The target is the enamine deaminase RidA (YjgF/YER057c/UK114 family) from Actinomycetota.

Target sequence: MMEPEPRPLPPEELPPNPMLPTPHTLINPPELGPPVGFSHAVVTAPGTLVHLAGQIGSGADGRVAAAGLTDQFDLALANVVTAVRAAGAAPEHLVSLTVYTTDVPGYRVAAGELGRVYRRHLGRHYPAMALFGVTDLYDPEALVELVGLAVIPD

Starting binder sequence: GVKEAIERIAEILADPELSDEEQRERAREVAEEIERELEEAEESEEANRGLLIVFMAFAYIEWFPPEVAREYLLDILKEYF

This is the structural model for those sequences.
Amino acid sequence: MMEPEPRPLPPEELPPNPMLPTPHTLINPPELGPPVGFSHAVVTAPGTLVHLAGQIGSGADGRVAAAGLTDQFDLALANVVTAVRAAGAAPEHLVSLTVYTTDVPGYRVAAGELGRVYRRHLGRHYPAMALFGVTDLYDPEALVELVGLAVIPD
Amino acid sequence: GVKEAIERIAEILADPELSDEEQRERAREVAEEIERELEEAEESEEANRGLLIVFMAFAYIEWFPPEVAREYLLDILKEYF
Repeated sequence: MMEPEPRPLPPEELPPNPMLPTPHTLINPPELGPPVGFSHAVVTAPGTLVHLAGQIGSGADGRVAAAGLTDQFDLALANVVTAVRAAGAAPEHLVSLTVYTTDVPGYRVAAGELGRVYRRHLGRHYPAMALFGVTDLYDPEALVELVGLAVIPD
Repeated sequence: GVKEAIERIAEILADPELSDEEQRERAREVAEEIERELEEAEESEEANRGLLIVFMAFAYIEWFPPEVAREYLLDILKEYF
């Protein structure tokens, strides 16, 4: 067995960003019920705050690059990760992530698929999170906008 | 299916021959298998609902003692099935 055959490439899929364990402490007291897809509180390690601007499902030209909620969510998460890394942080440093959507009913229907998309970008790292419905987002084609906070540990 | 997976997880979390950590590990493996099956299945309202239920199961397994997690899973079976 000297020479492996070249394998055909698998169908294209996004390369995963490896998630490291968060340096922060996730707090989920049982009195508040199960933390499905979020943490009730995050106690940060000492460090530097990173404030992220809202991220929509846009491409590099700033235009919304997908029609549907799930694909926009995917792109918006990719943009959060890009911004957090540009600031010298990593996705496991996120301590808060707020979801604004113009389509809460669509979000509920797609929650399983959106959870799968989430795990592709952030794994099982669930910072403190909330979801809010809004009448409009600034870009009229945007269905979702994500606002994050991270802490880079000392 | 999803119902059967949740029933199996509930049985594992009550298995007196397993330690709490063994119960959690085995329960997680069942949840991972059904998650994989749902991700490979054709997208549908049923598959998306199943994934949400599985994500609830992961949270219960991860954050609660096995006895408590089991009670939540039994509630899922009553509410969703």

All structures here are computed, so every effect on binding is a prediction rather than a measurement.

The first step mutates the binder's glutamate 39 to glutamine, phenylalanine 55 to tyrosine and alanine 59 to tyrosine, and the result scores below the starting design. Neither version can be placed reliably on the target, so there are no contacts to explain the difference. The starting design remains the baseline, the best design so far, on which the next step builds.

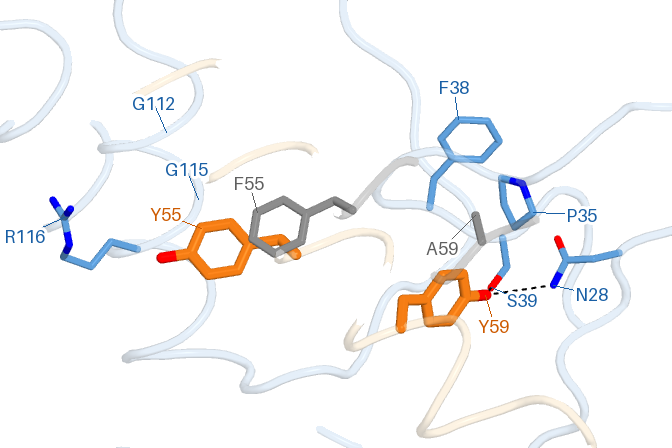
Phenylalanine 55 to tyrosine and alanine 59 to tyrosine near target Pro35, Gly115 and Arg116, with old side chains in gray, new ones in orange and target residues in blue. Only one of the repeated predictions is pictured each time, with dashes for its possible hydrogen bonds; the text follows the consensus of the predictions, so the two can differ.

Mutating phenylalanine 64 to methionine is predicted to improve binding greatly. The binder now takes up a well-defined position, with Met64, in the loop after helix 3, resting against the target's Pro30, Gly33 and Pro34. Prolines and glycine offer a shallow, largely nonpolar surface, which a flexible methionine may follow better than a rigid ring. This design becomes the baseline.

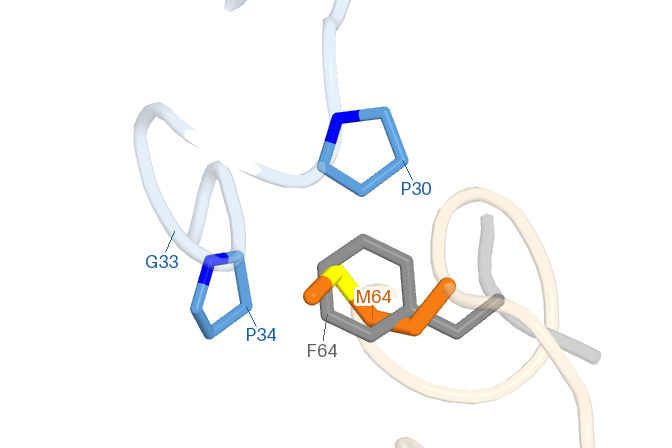
Phenylalanine 64 to methionine, with target Pro30, Gly33 and Pro34.

Next, glutamate 43 to aspartate leaves predicted binding essentially unchanged. This binder loop residue lies near the target's Glu113, and shortening it still leaves two negative charges close together. Glu43 stays.

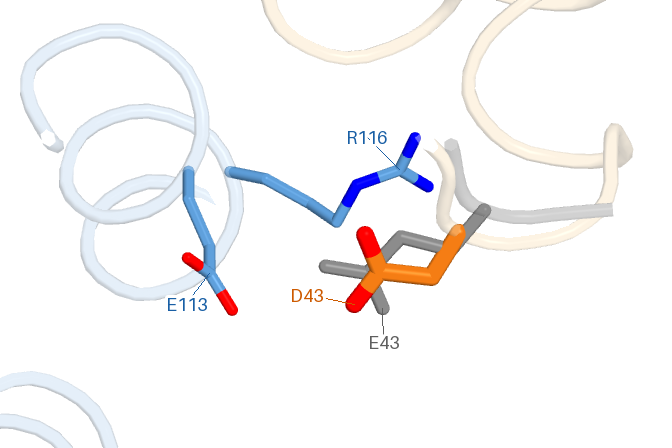
Glutamate 43 to aspartate, with target Glu113 and Arg116.

With phenylalanine 55 to aspartate, in helix 3, the binder is predicted to bind more tightly. The ring lay against the target's Gly115, Arg116 and Arg119, whereas the aspartate forms a salt bridge with Arg119. The binder's Glu39 also pairs with that arginine, and its Asn48 gains contact with target Gly112. This positively charged patch seems to favor an opposite charge over a hydrophobic cover, and Asp55 joins the baseline.

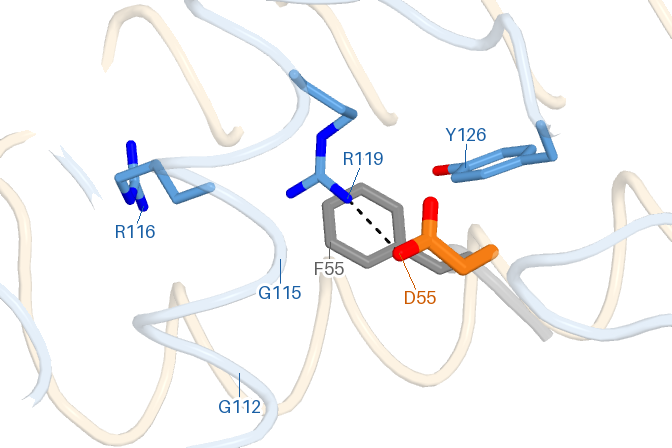
Phenylalanine 55 to aspartate, with target Gly115, Arg116 and Arg119.

Glutamate 17 to serine, isoleucine 34 to leucine and leucine 51 to glutamine come together, and the modelled interface improves. Binder positions 17 and 34 make no lasting contact with the target before or after. In helix 3, Leu51 only grazed the target's Arg116 and Arg119, while Gln51 lies against Gly112 and Arg116 and hydrogen bonds to Arg119.

Nearby, the binder's Asn48 trades a hydrogen bond to target Arg116 for bonds to the backbone of Val109 and Gly112, plus contact with Ala110. Binder Glu43 and Leu52 lose their packing against target Arg116 and Ala111, respectively. The glutamine is a plausible source of the gain, since its amide suits these polar surroundings, but it is not tested alone. All three mutations are carried forward.

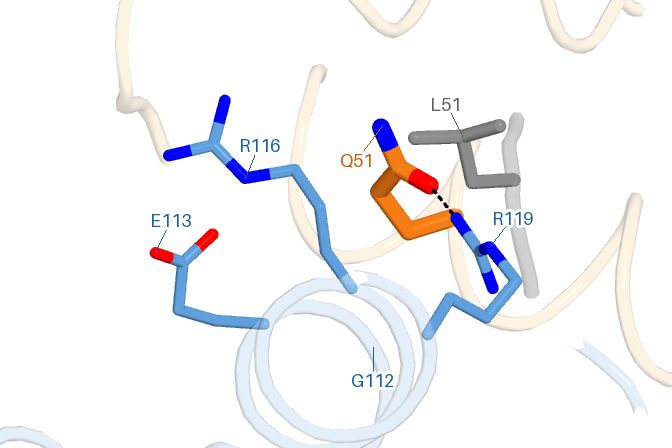
Leucine 51 to glutamine, with target Gly112, Arg116 and Arg119.

Alanine 59 to serine is predicted to impair binding. Ala59, in the binder's helix 3, sits against the target's Pro35 and Val36. Serine keeps the Val36 contact and hydrogen bonds to the Pro35 backbone, but that bond may not repay the cost of taking a hydroxyl out of water and into a nonpolar spot. The baseline keeps alanine.

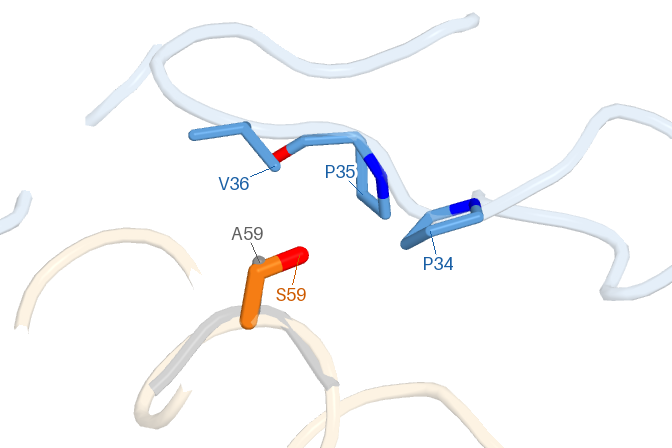
Alanine 59 to serine, with target Pro34, Pro35 and Val36.

Pairing glutamine 23 to lysine with alanine 59 to serine gives a design that scores below the baseline. Position 23, in the binder's helix 2, stays clear of the target with either residue. Ser59 makes the same contacts as before, and binder Asn48 loses touch with target Ala110. The serine alone was already enough to cause a decline, and neither mutation is kept.

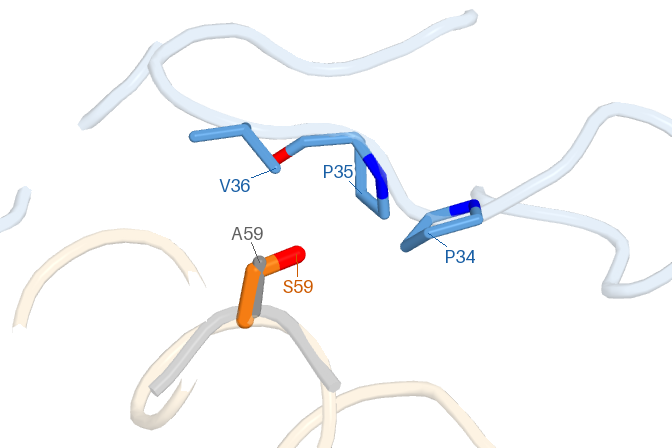
Alanine 59 to serine in the two-mutation variant, with target Pro34, Pro35 and Val36.

After tyrosine 60 to arginine, the modelled interface deteriorates sharply. Tyr60, in the binder's helix 3, lies against the target's Pro34, and with arginine there the binder no longer has a dependable placement. Aromatic rings stack well on proline, and a flexible, charged side chain is probably a poor substitute. Tyr60 is retained.

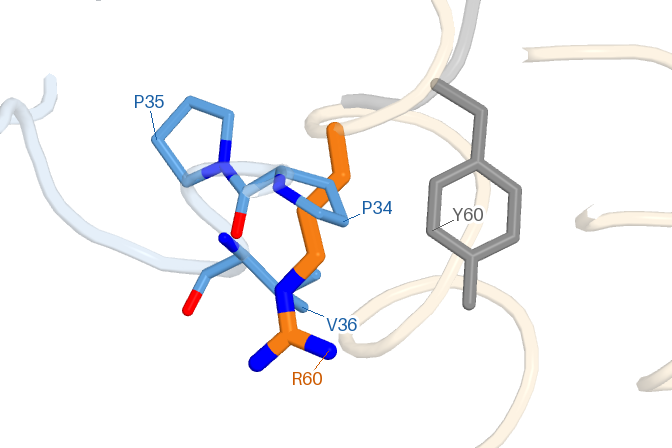
Tyrosine 60 to arginine, laid onto the earlier design's pose, with target Pro34, Pro35 and Val36.

Aspartate 55 to glutamine together with alanine 59 to valine is predicted to impair binding severely. In the baseline, Asp55 pairs with both Arg119 and Arg124 of the target, and Ala59 fits against its Pro35 and Val36. The variant's position on the target is uncertain. Glutamine removes the charge and the branched valine may crowd a close fit, so either could be responsible. Both are discarded.

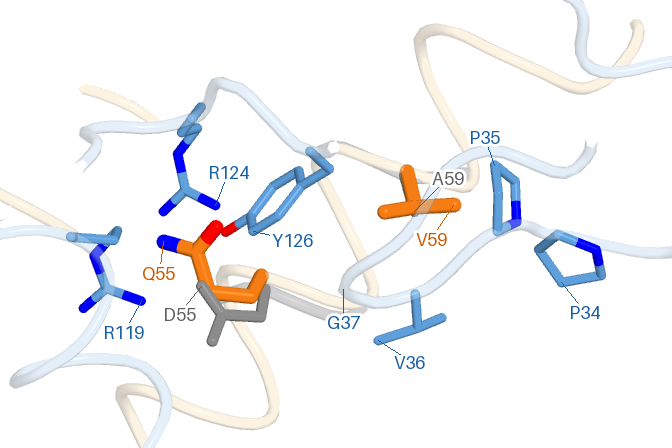
Aspartate 55 to glutamine and alanine 59 to valine, laid onto the earlier design's pose, with target Pro35, Val36, Arg119 and Arg124.

A binder carrying glutamine 23 to lysine and glutamate 43 to proline is predicted to bind more tightly. Neither new residue makes a persistent contact with the target. Losing Glu43, however, removes the negative charge beside target Glu113, which aspartate had preserved, and proline may also stiffen the binder's loop. Relief of that repulsion is a reasonable explanation, though a contribution from Lys23 cannot be excluded. Both enter the baseline.

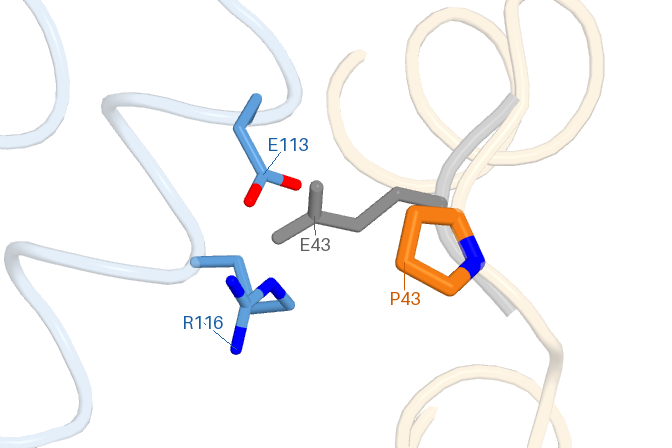
Glutamate 43 to proline, with target Glu113 and Arg116.

Changing phenylalanine 58 to glutamine, in helix 3, weakens predicted binding. Both side chains lie against the target's Arg124, and the variant even adds packing between binder Glu35 and target Arg119. The ring probably offers arginine a broader surface, along with an attraction between its aromatic face and the positive charge. Phe58 stays.

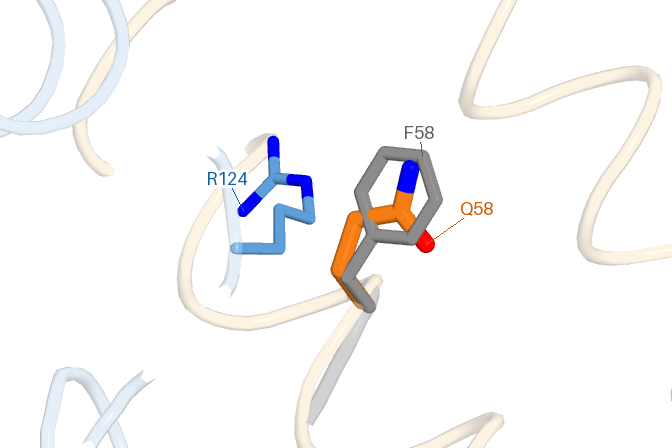
Phenylalanine 58 to glutamine, with target Arg124.

The next step combines glutamine 51 to tyrosine, leucine 52 to asparagine and methionine 64 to phenylalanine, and it scores far below the baseline. Tyr51 still meets the target's Gly112 and Arg116 but gives up the hydrogen bond to Arg119. Asn52 contacts target Ala111 and bonds to the Gly112 backbone, both of which leucine only brushed. Phe64 keeps target Pro30 and Pro34 but misses Gly33, and binder Pro65 comes away from Pro30. Undoing the earlier gain at position 64 is a likely contributor, although the three effects cannot be separated. None is kept.

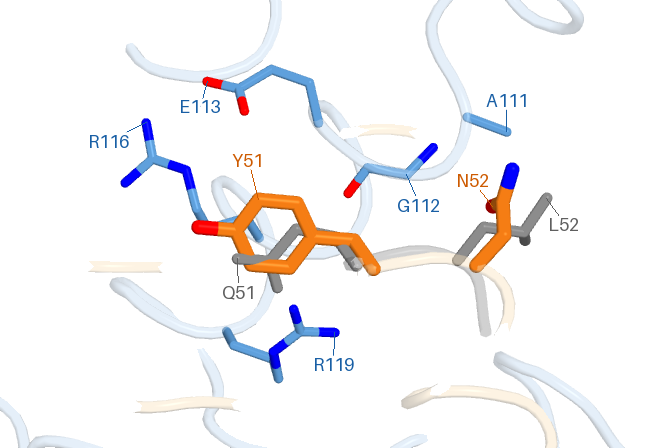
Glutamine 51 to tyrosine and leucine 52 to asparagine, with target Ala111, Gly112, Arg116 and Arg119.

With proline 65 to tryptophan, the modelled interface deteriorates. Either residue at this binder loop position touches the target's Pro30, so the contacts do not explain the result. Proline may help shape the loop that presents Met64, and it remains in the baseline.

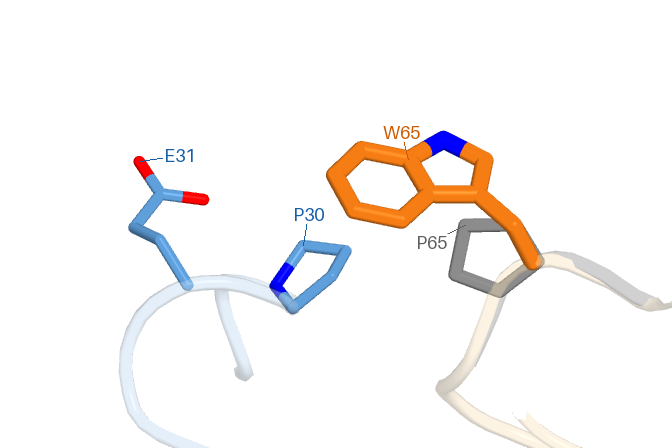
Proline 65 to tryptophan, with the old binder laid onto the new pose, near target Pro30 and Glu31.

Glutamate 35 to aspartate, in helix 2, is predicted to make the binder bind far more weakly. Both acids form salt bridges with the target's Arg119 and Arg124. The difference appears at binder Asn48, which gains contact with target Glu113 but loses Ala110 and its hydrogen bonds to the Val109 and Gly112 backbone. The shorter side chain may have to shift the binder to reach the arginines, at the expense of contacts elsewhere. Glu35 is retained.

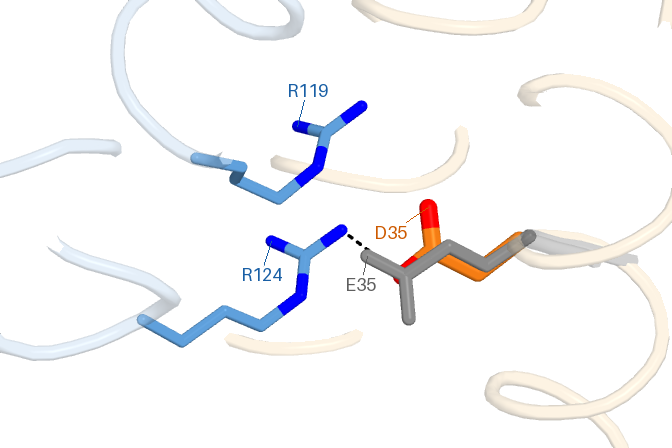
Glutamate 35 to aspartate, with target Arg119 and Arg124.

For glutamine 51 to glutamate, the design scores about level with the baseline. Glu51 keeps the packing against target Gly112 and Arg116 and forms salt bridges with Arg116 and Arg119, in place of the single hydrogen bond. Binder Glu39 also gains a backbone hydrogen bond with Arg116. The cost of stripping water from another charge may cancel these additions. Gln51 stays.

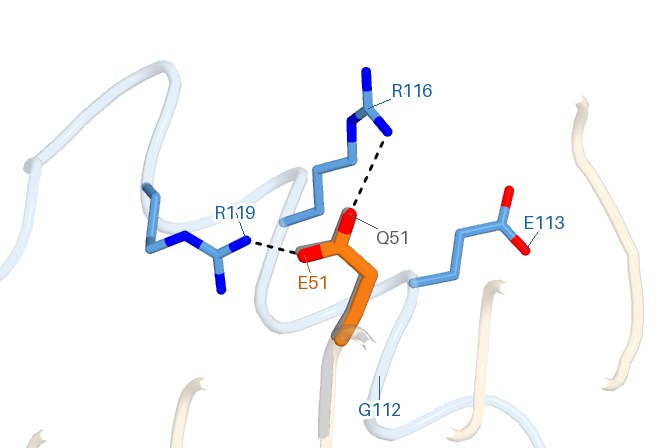
Glutamine 51 to glutamate, with target Gly112, Arg116 and Arg119.

Valine 54 to isoleucine with aspartate 55 to glutamate is predicted to impair binding. Ile54 loses valine's faint contact with the target's Arg119 and Arg124. Glu55 keeps both salt bridges, packs against those arginines and target Tyr126, and hydrogen bonds to the tyrosine. These richer contacts do not account for the decline, and neither helix 3 mutation is tested alone. The baseline is unchanged.

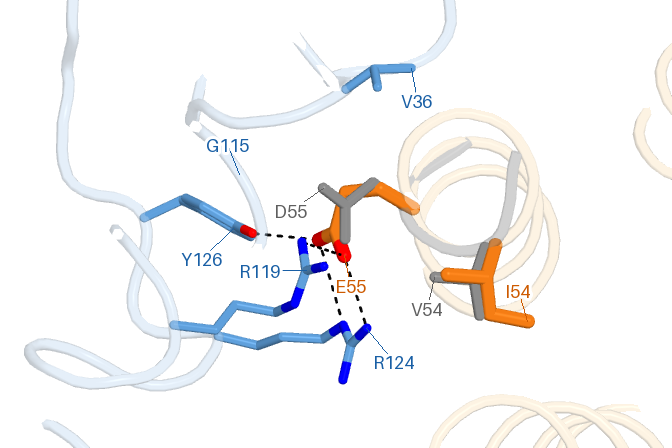
Aspartate 55 to glutamate and valine 54 to isoleucine, with target Arg119, Arg124 and Tyr126.

When tyrosine 72 is mutated to tryptophan, in helix 4, the binder is predicted to bind more weakly. The larger ring still rests on the target's Pro34, and binder Glu39 gains a salt bridge with target Arg116. However, binder Met64 loses its contacts with Gly33 and Pro34, suggesting that tryptophan crowds it out. Tyr72 stays.

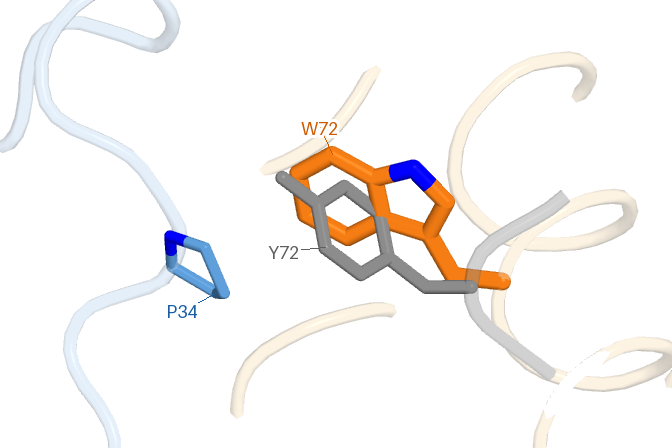
Tyrosine 72 to tryptophan, with target Pro34.

Glutamate 35 to methionine, methionine 56 to phenylalanine and tyrosine 72 to valine together score far below the baseline. Met35 touches the target's Arg119 but cannot form either salt bridge. Phe56 meets target Val36 as methionine did, while Val72 no longer reaches Pro34. Binder Pro43 and Asn48 gain contacts with target Arg116, but Asn48 lets go of Val109, Ala110 and Gly112. Any of these losses could matter, and all three mutations are dropped.

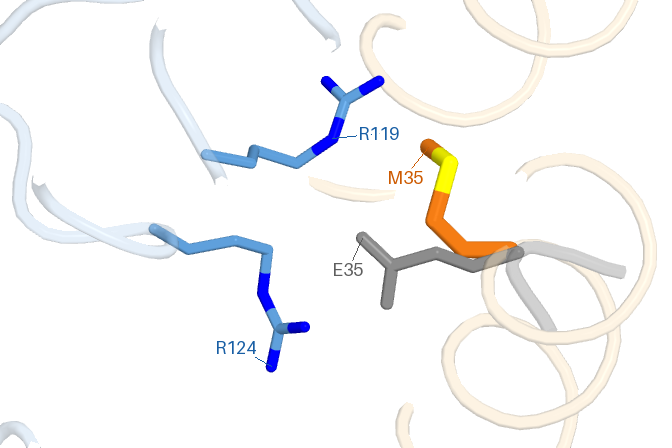
Glutamate 35 to methionine, with target Arg119 and Arg124.

The best design overall is therefore the baseline formed when Lys23 and Pro43 joined Ser17, Leu34, Gln51, Asp55 and Met64. It has a confidently modelled interface and is predicted to bind far more tightly than the starting design.

Final binder sequence: GVKEAIERIAEILADPSLSDEEKRERAREVAEELERELEEAEPSEEANRGQLIVDMAFAYIEWMPPEVAREYLLDILKEYF

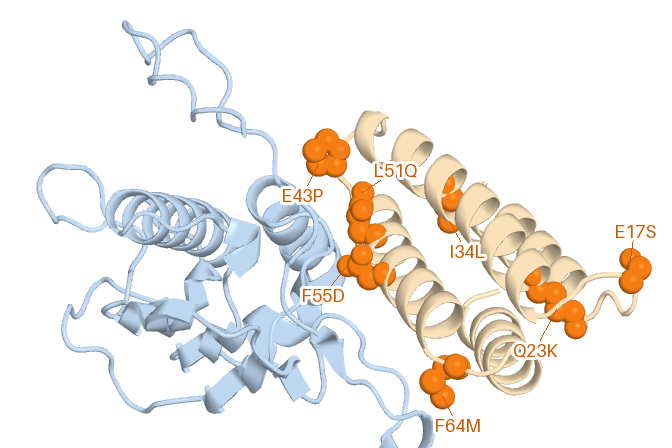
The whole final complex, with the target in pale blue, the binder in pale orange and side chains that differ from the start as orange spheres.

The predictions favor a binder that covers the target's proline-rich loop with well-fitted nonpolar side chains. On the binder, that means a flexible Met64 across Pro30, Gly33 and Pro34, the rings of Tyr60 and Tyr72 on Pro34, and a small Ala59 against Pro35 and Val36. Binder Met56 adds contact with Val36, Pro65 with Pro30, and Trp63, which was never varied, with Leu26, Asn28 and Pro35.

Around the target's arginines, the predictions favor acids of suitable length, with binder Glu35 and Asp55 pairing with Arg119 and Arg124, and an aromatic Phe58 against Arg124. Glutamine or glutamate serves at binder position 51, beside Arg116 and Arg119. Binder Asn48 bonds to the target backbone at Val109, Gly112 and Glu113, and two of the large declines coincide with its displacement.

The models argue against a hydroxyl at binder position 59, arginine at 60, phenylalanine at 55 or 64, tryptophan at 65 or 72, a shorter acid at 35 and, less certainly, a negative charge at 43 near target Glu113. An added hydrogen bond or salt bridge does not by itself promise tighter predicted binding, so each mutation is best judged by what happens across the whole interface.